The target is the chaperone modulatory protein CbpM from Alphaproteobacteria.

Target sequence: MLTINDVFELSELSEDEIAAIAEHEHIPQICAAEYGYYLCHTEGGTPALHRIILDDIEAARAAGHHEKAERLRAVLRKFVQEHRELLNTSQAE

Starting minibinder sequence: MVNRLLLEIYLVYIYSINVLKKGGVTKEELEQYMRADKKLSNIKRDLYKKGKIKTKKQKKDFKKAIKLSVEFKKILKEVDRKLN

A model of the two together, with the target as the first chain:
């Protein structure tokens, strides 16, 4: 029988990425895992997920949660490294 | 990808319905589940509109997801009424 942990594993996202989506969208983590999987497999979804994490970083900075902002920056760096070709950022130097 | 996504949608509905039925959900948690309903509905609509529901199994699974969506909306309304 499939469980909630199976949804997290099937999403192909890290716990940190799922948490970032859940925080940004204000939805339960199980839904964030499913939504994140959907985004990564639909056109325009990878850039949208990139913006989600950026927004979470800025929100944490604005709230004075600098340790949280640093954790989210690490999450974003790993995400960018894994999806470099789809993001095609101007910072690709 | 469609088969896995339909399975995930099914599991999200089942898990969420069970959480809401158990009670003890705060108003903020209820609002999160209401937003989840919107996200799941949009994903289902996108899959249908783009013709991604093709096989006999996929059509069966999609119908199950629609039925769960109806039950999920019903429970959301019941919990919302109790919290107000």
């Amino acid at each position: 029988m499939l469980t909630i942990n199976d949804v997290f594993e099937l999403s192909e996202l890290s716990e940190d990425e799922i948490a970032a989506i859940a925080e940004h969208e204000h939805i339960p983590q199980i839904c964030a895992a499913e939504y994140g999987y959907y985004l990564c497999h639909t056109e325009g979804g990878t850039p949208a997920l990139h913006r989600i994490i950026l927004d979470d970083i800025e929100a944490a900075r604005a709230a004075g949660h600098h340790e949280k902002a640093e954790r989210l920056r690490a999450v974003l760096r790993k995400f960018v490294q894994e999806h470099r070709e789809l993001l095609n950022t101007s910072q690709a130097e | 990808m469609v088969n896995r996504l339909l399975l995930e949608i099914y599991l999200v509905y089942i898990y969420s319905i069970n959480v809401l039925k158990k009670g003890g959900v705060t108003k903020e948690e209820l609002e999160q589940y209401m937003r989840a309903d919107k996200k799941l509905s949009n994903i289902k609509r996108d899959l249908y509109k783009k013709g991604k529901i093709k096989t006999k199994k996929q059509k069966k699974d999609f119908k199950k997801a629609i039925k769960l969506s109806v039950e999920f909306k019903k429970i959301l309304k019941e919990v919302d009424r109790k919290l107000n």

All structures and binding effects described here come from computation rather than experiment.

## Y15L in helix 1

The binder is altered by Y15L, and its predicted grip on the target stays about as it was. The binder's Y15 rests against I4 and I30 of the target. Leucine keeps I4 but trades I30 for the target's T3, so a smaller hydrophobic side chain seems able to do a comparable job. The starting design remains the current lead.

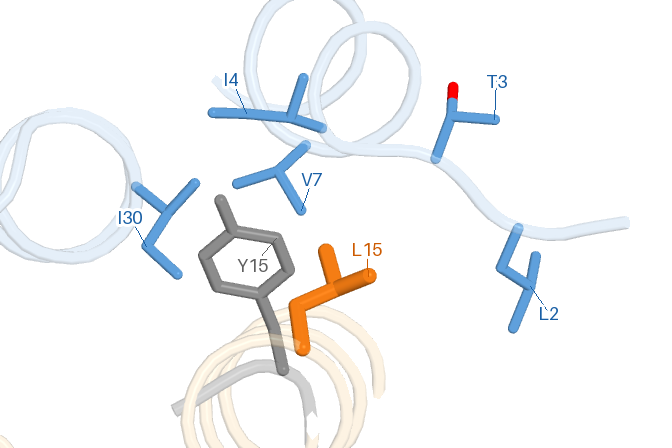
Y15L, with the old side chain in gray, the new one in orange and target residues L2, T3, I4, V7 and I30 in blue. Here and below, any dashes link polar atoms that lie close in one sampled model; the text goes by what most predictions agree on, which may be fewer bonds.

## Q32F in helix 2

After Q32F, the binder is expected to show a large loss in affinity relative to the current lead. Q32 lies against a target loop, touching H26, I27 and P28. With phenylalanine there, the binder cannot be placed on the target with confidence. The rigid ring may fit the loop poorly, but there are no reliable contacts to confirm that. Glutamine stays.

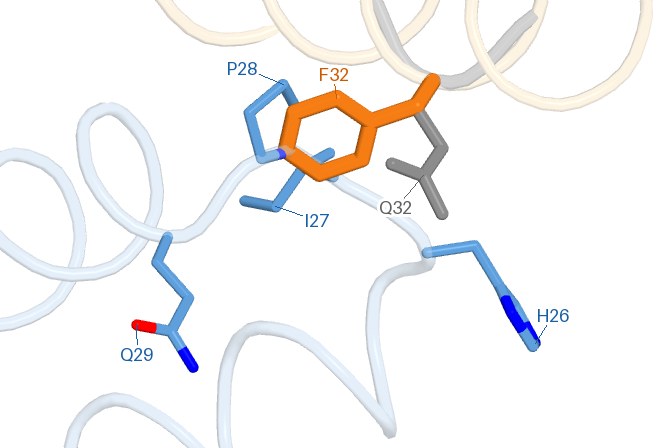
Q32F laid onto the earlier design's pose, beside target residues H26, I27, P28 and Q29.

## K39I in helix 2

Carrying K39I, the design is predicted to be a stronger binder than the current lead. K39 forms a salt bridge with the target's E25 and leans on Y35. Isoleucine gives up the charge pairing, still touches both residues, and also reaches the target's I27 and C31. Elsewhere, the binder's E8 slips away from target L10 and Y37, and its V12 from target C31.

The likely lesson is that nonpolar packing can be worth more than a salt bridge, whose charged partners must compete with water for each other. K39I is carried forward.

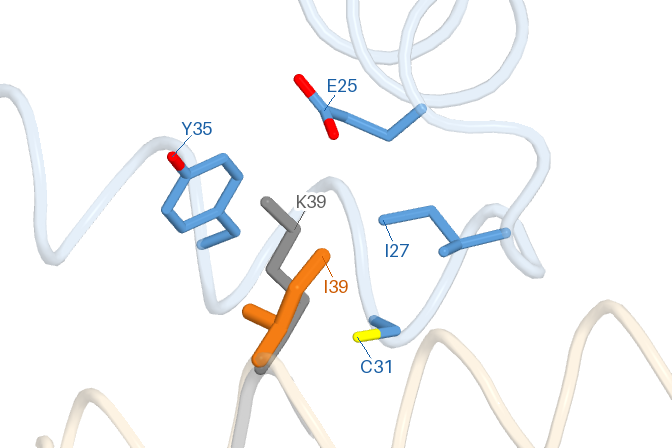
K39I among target residues E25, I27, C31 and Y35.

## K50Q in helix 2

For the K50Q variant, the computed verdict is a roughly equivalent binder. Lysine only grazes the target's T42, and glutamine does the same. This far out on the rim, the positive charge appears to matter little, and the current lead keeps K50.

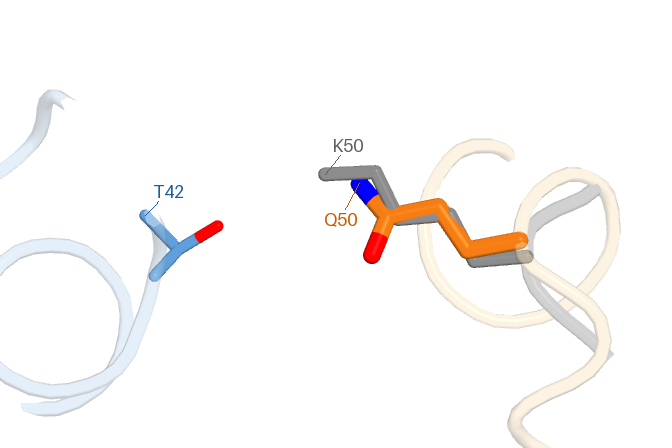
K50Q near the target's T42.

## A36R in helix 2

After A36R, the modelled affinity for the target is far lower. The methyl group of A36 sits directly against the target's C31, whereas the arginine variant yields no dependable arrangement of the complex. An alanine in an interface often marks a place where two backbones come close, and a long, charged side chain probably has nowhere to go. The mutation is dropped.

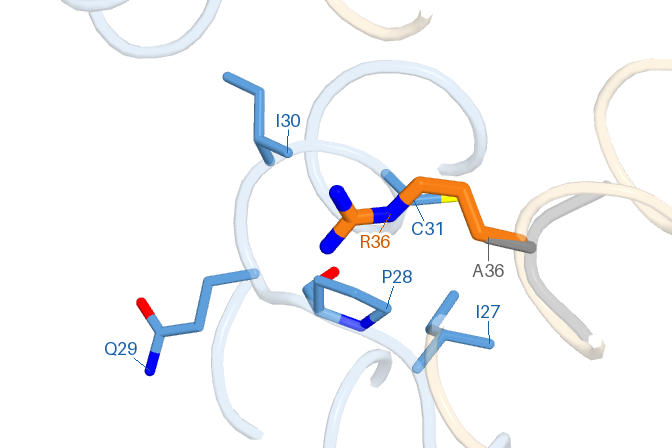
A36R superimposed on the earlier design's pose, with target residues I27 through C31.

## L7H in helix 1

The predicted affinity of the L7H variant, set against the current lead, comes out about even. Histidine touches the target's L2 just as leucine does, and the binder's A36 picks up a contact with target I27. Position 7 seems to accept a more polar side chain without benefiting from it, and leucine is retained.

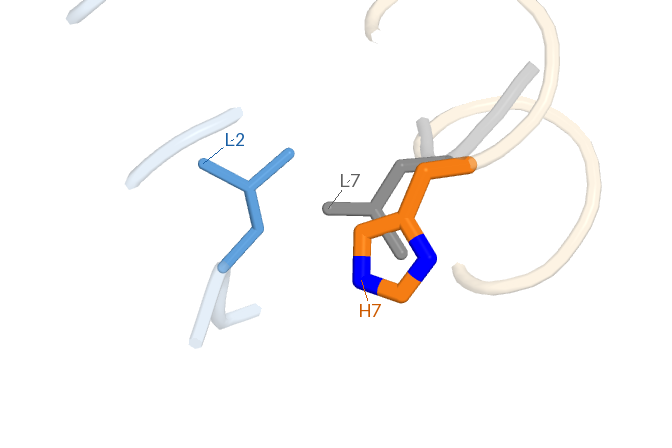
L7H next to the target's L2.

## M1S at the N-terminus

Changing the binder by M1S tightens its predicted hold on the target. M1, in the loop ahead of helix 1, lies against the target's Y37 and H41. Serine gives up that packing and makes a backbone hydrogen bond to Y37. Further along, the binder's E8 regains target L10 and hydrogen bonds to the backbone of target S11, while its V12 returns to target C31.

The smaller residue may let the whole first helix settle more favorably, so the benefit need not come from the new bond alone. M1S joins K39I in the current lead.

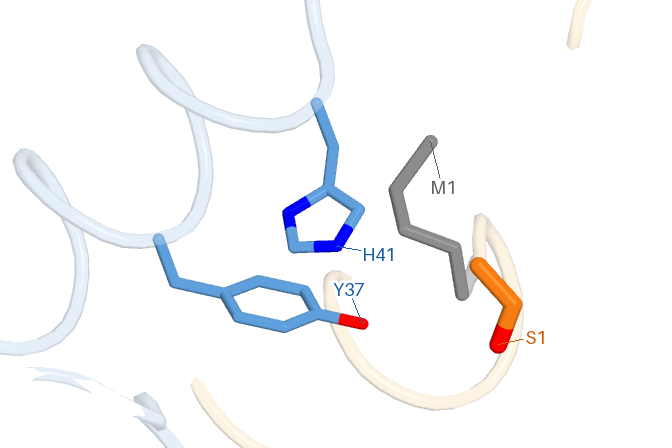
M1S beside target residues Y37 and H41.

## L11Y in helix 1

With L11Y, the binder is expected to show near parity in affinity with the current lead. L11 touches the target's L2 and V7, while tyrosine keeps only L2. The larger ring may make up for the lost contact, or that contact may be worth little. The lead is unchanged.

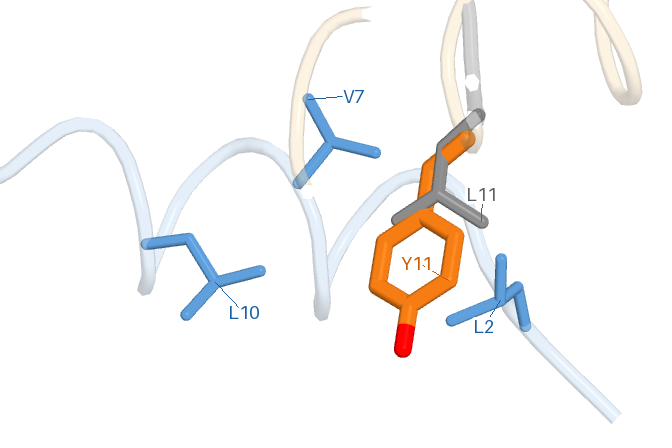
L11Y with target residues L2, V7 and L10.

## L5A in helix 1

Carrying L5A, the design is predicted to bind more weakly than the current lead. L5 nestles against the target's Y37 and Y38, but alanine only brushes E34 and Y37. The binder's A36 gains target I27, and its I39 loses target C31. Tyrosine rings offer broad surfaces for a leucine to cover, and a methyl group is probably too short to do so. L5 stays.

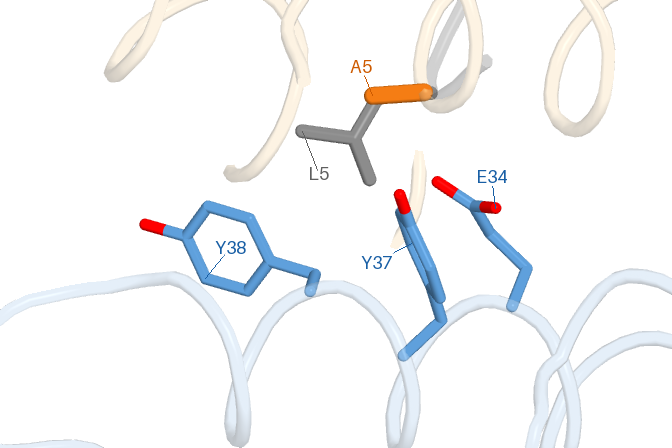
L5A facing target residues E34, Y37 and Y38.

## I43L in helix 2

The computed verdict on I43L is an impaired binder. I43 contacts the target's Y35 and Y38. Leucine keeps Y38 but exchanges Y35 for the acidic E34. The two side chains are the same size and differ in where they branch, which suggests that shape matters here: isoleucine meets an aromatic partner where leucine meets a charged one. The lead keeps I43.

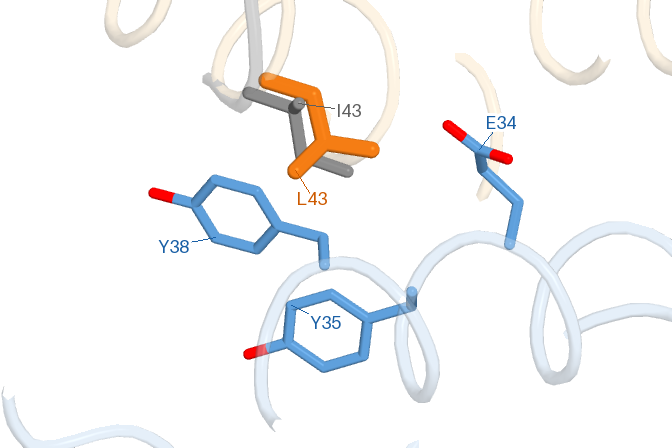
I43L against target residues E34, Y35 and Y38.

## T55S in a loop

After T55S, the predicted affinity is essentially the same. Position 55 lies in a binder loop beyond helix 2, where neither threonine nor serine makes lasting contact with the target. Removing a methyl group there presumably leaves the interface alone, and the mutation is not kept.

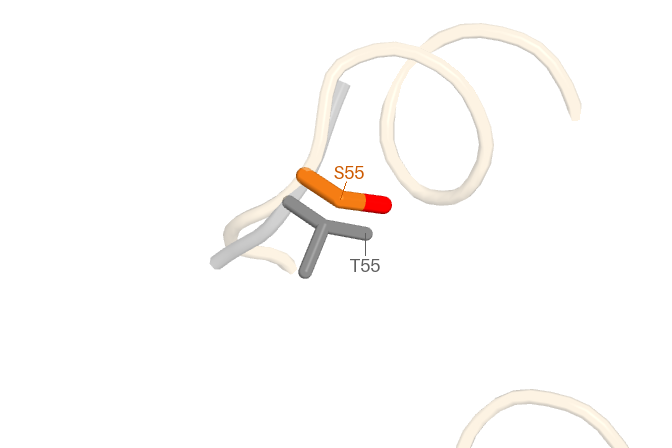
T55S, with no target residue close enough to be drawn.

## D46Y in helix 2

Set against the current lead, the modelled affinity of D46Y comes out roughly level. D46 both touches the target's Y38 and hydrogen bonds to it. Tyrosine loses the bond, stays against Y38 and extends to target T42, while the binder's I9 loses target E34. Added surface plausibly offsets the lost interactions. Aspartate remains in place.

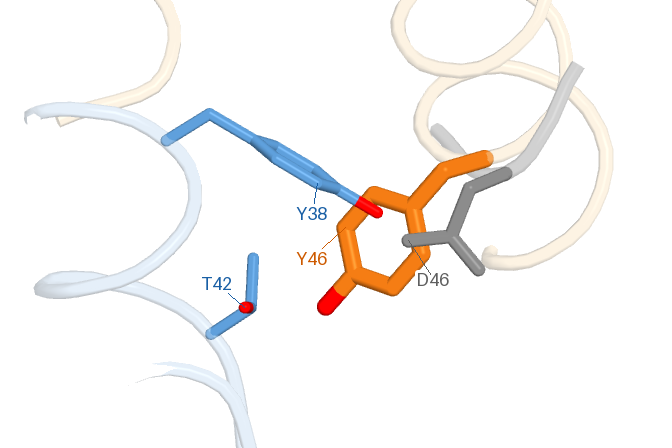
D46Y alongside target residues Y38 and T42.

## R4K in helix 1

The R4K mutation leaves the binder's predicted grip much as it was. R4 forms a salt bridge with the target's E12, donates a hydrogen bond to the backbone of L10, and lies along L10 and Y37. Lysine reproduces all of this, which suggests that either long, positively charged side chain will serve. The lead continues with arginine.

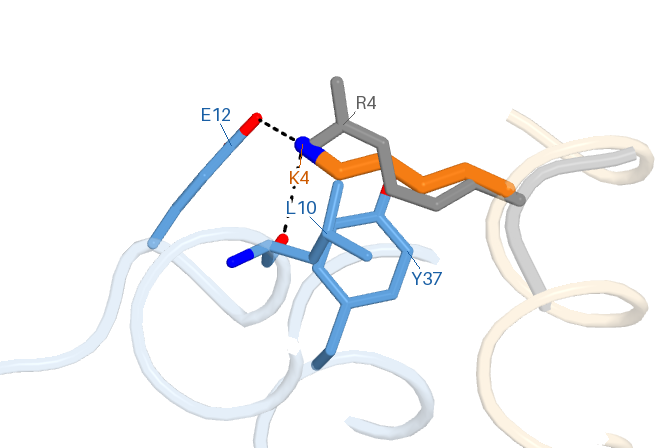
R4K with target residues L10, E12 and Y37.

## L7I in helix 1

After L7I, the binder is expected to roughly match the current lead in affinity. In this lead, L7 only skims the target's L10, and isoleucine skims L2 instead. The binder's E8 loses its contacts with target L10 and S11, and its V12 loses target C31. Those same contacts appeared with M1S, so their loss at no clear cost is a reason not to credit them with that gain. L7 is retained.

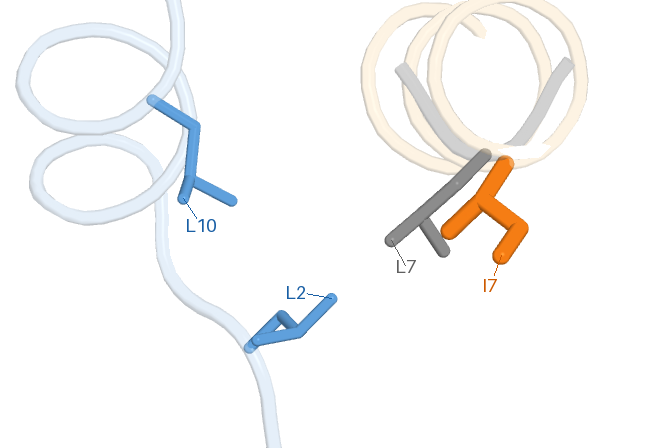
L7I near target residues L2 and L10.

## L40T in helix 2

With L40T, the design is predicted to bind more strongly than the current lead. L40 makes only glancing contact with the target's C31 and E34. Threonine sits against E34 and hydrogen bonds to it, and the binder's E8 no longer holds its negative charge close to that glutamate. The binder's L7, Y33 and A36 gain target L10, C31 and I27 respectively, while its I39 loses C31.

A hydroxyl offers a carboxylate a partner that leucine cannot. That pairing, perhaps with reduced repulsion, probably explains the gain. L40T is carried forward with M1S and K39I.

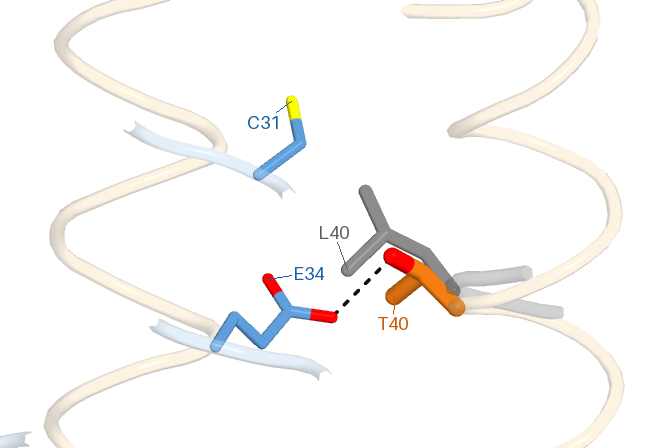
L40T beside target residues C31 and E34.

## Y15E in helix 1

For Y15E, the computed verdict is a severely impaired binder. Tyrosine spans the target's I4 and I30, whereas glutamate touches only I30. Leucine also gave up one of these partners yet was tolerated, so the trouble is probably chemical: burying a charge against isoleucines strips away its water and offers little in return. Y15 stays.

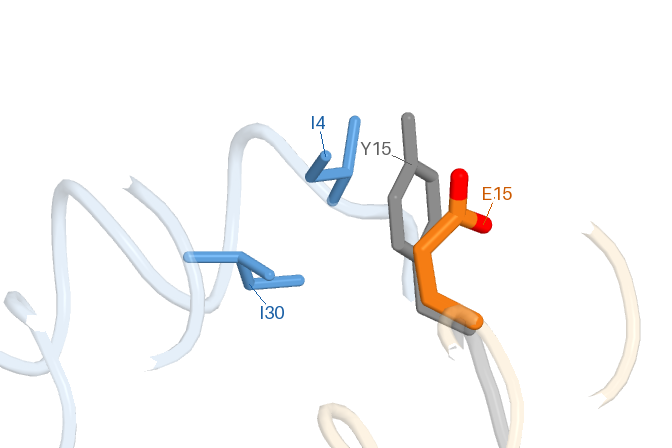
Y15E facing target residues I4 and I30.

## Q32P in helix 2

After Q32P, the predicted affinity is much lower. Proline keeps the target's I27 and P28 but loses H26. The binder's V12 and I43 gain target E34, and its Y33 loses target C31. Proline lacks the backbone NH used in helical hydrogen bonding, so it may distort helix 2 as well as falling short of H26. The variant is set aside.

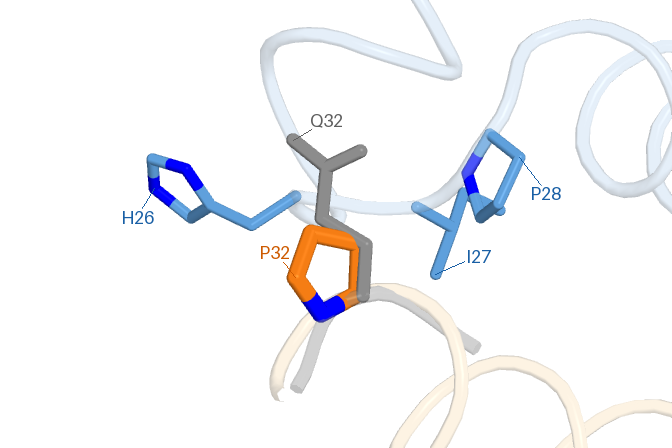
Q32P against target residues H26, I27 and P28.

## Q32V in helix 2

The modelled affinity of Q32V comes out far behind that of the current lead. Where glutamine lies along the target's H26, I27 and P28, valine gives no trustworthy bound structure to inspect. Aromatic, cyclic and branched replacements have now all fared badly, which suggests that this loop favors glutamine's slim reach, its polar tip, or both. Q32 is kept.

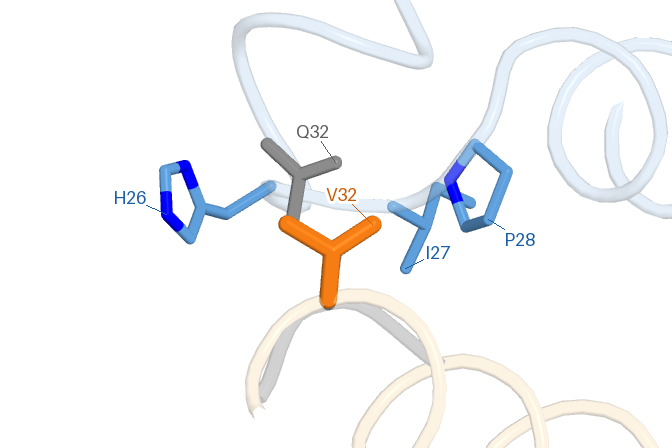
Q32V placed on the earlier design's pose, with target residues H26, I27 and P28.

## E8I in helix 1

The binder is altered by E8I, and its predicted grip tightens. E8 touches the target's V7 and L10 and hydrogen bonds to the backbone of S11. Isoleucine gives up V7 and the bond, settling against target L10, E34 and Y37. The binder's R4 stops packing against target L10, and its L11 loses target V7.

A hydrophobic side chain probably suits the leucine and tyrosine surface better, and it removes a negative charge from the neighborhood of the target's E34. E8I enters the lead.

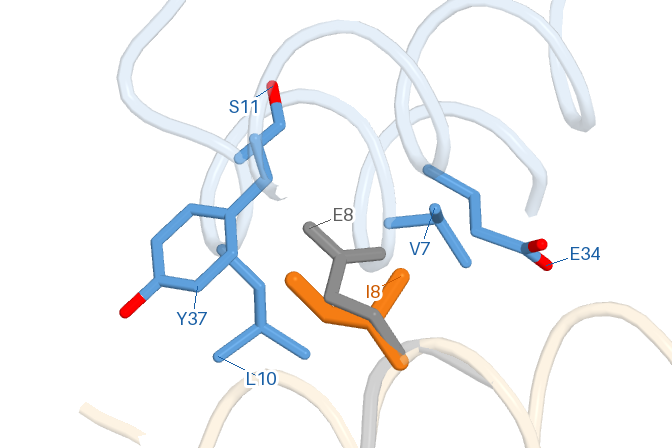
E8I among target residues V7, L10, S11, E34 and Y37.

## What CbpM wants from a binder

The best design overall carries M1S + E8I + K39I + L40T. It is predicted to bind far better than the starting design, and its interface is modelled with confidence.

Final sequence: SVNRLLLIIYLVYIYSINVLKKGGVTKEELEQYMRADKITSNIKRDLYKKGKIKTKKQKKDFKKAIKLSVEFKKILKEVDRKLN

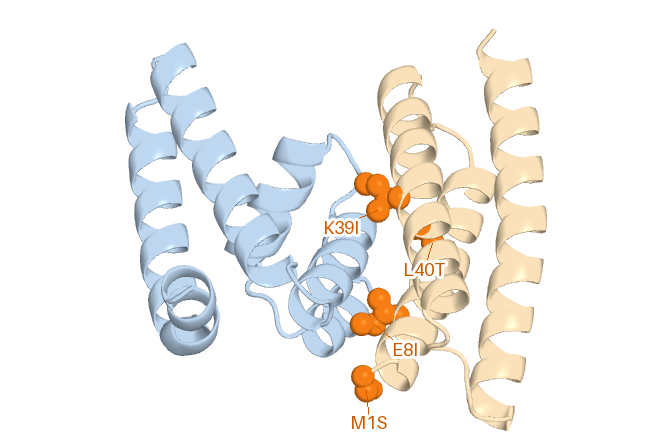
The whole final complex, with the target in pale blue, the binder in pale orange and the side chains that differ from the start as orange spheres.

Along the binder's first helix, the predictions favor hydrophobic side chains: leucine at 5 against the target's Y37 and Y38, isoleucine at 8 against L10 and Y37, and tyrosine or leucine at 15 beside I4. Arginine or lysine at 4 pairs with the target's E12, and serine is preferred to methionine at the N-terminus.

Along the second helix, they favor glutamine at 32 against the target's H26 to P28 loop, a small alanine at 36 against C31, and isoleucines at 39 and 43 around Y35. Threonine at 40 gives the target's E34 a hydrogen bond partner. Binder positions 7, 11, 46, 50 and 55 tolerate the substitutions tried without a clear gain.

The changes most worth avoiding are those with the largest predicted losses: replacing Q32, placing a bulky charged residue at 36, or putting a negative charge at 15. Shortening L5 or moving the branch of I43 also carries a cost. Overall, the modelled target favors well-fitted nonpolar side chains over its hydrophobic surface, with polar groups placed where they meet a suitable partner.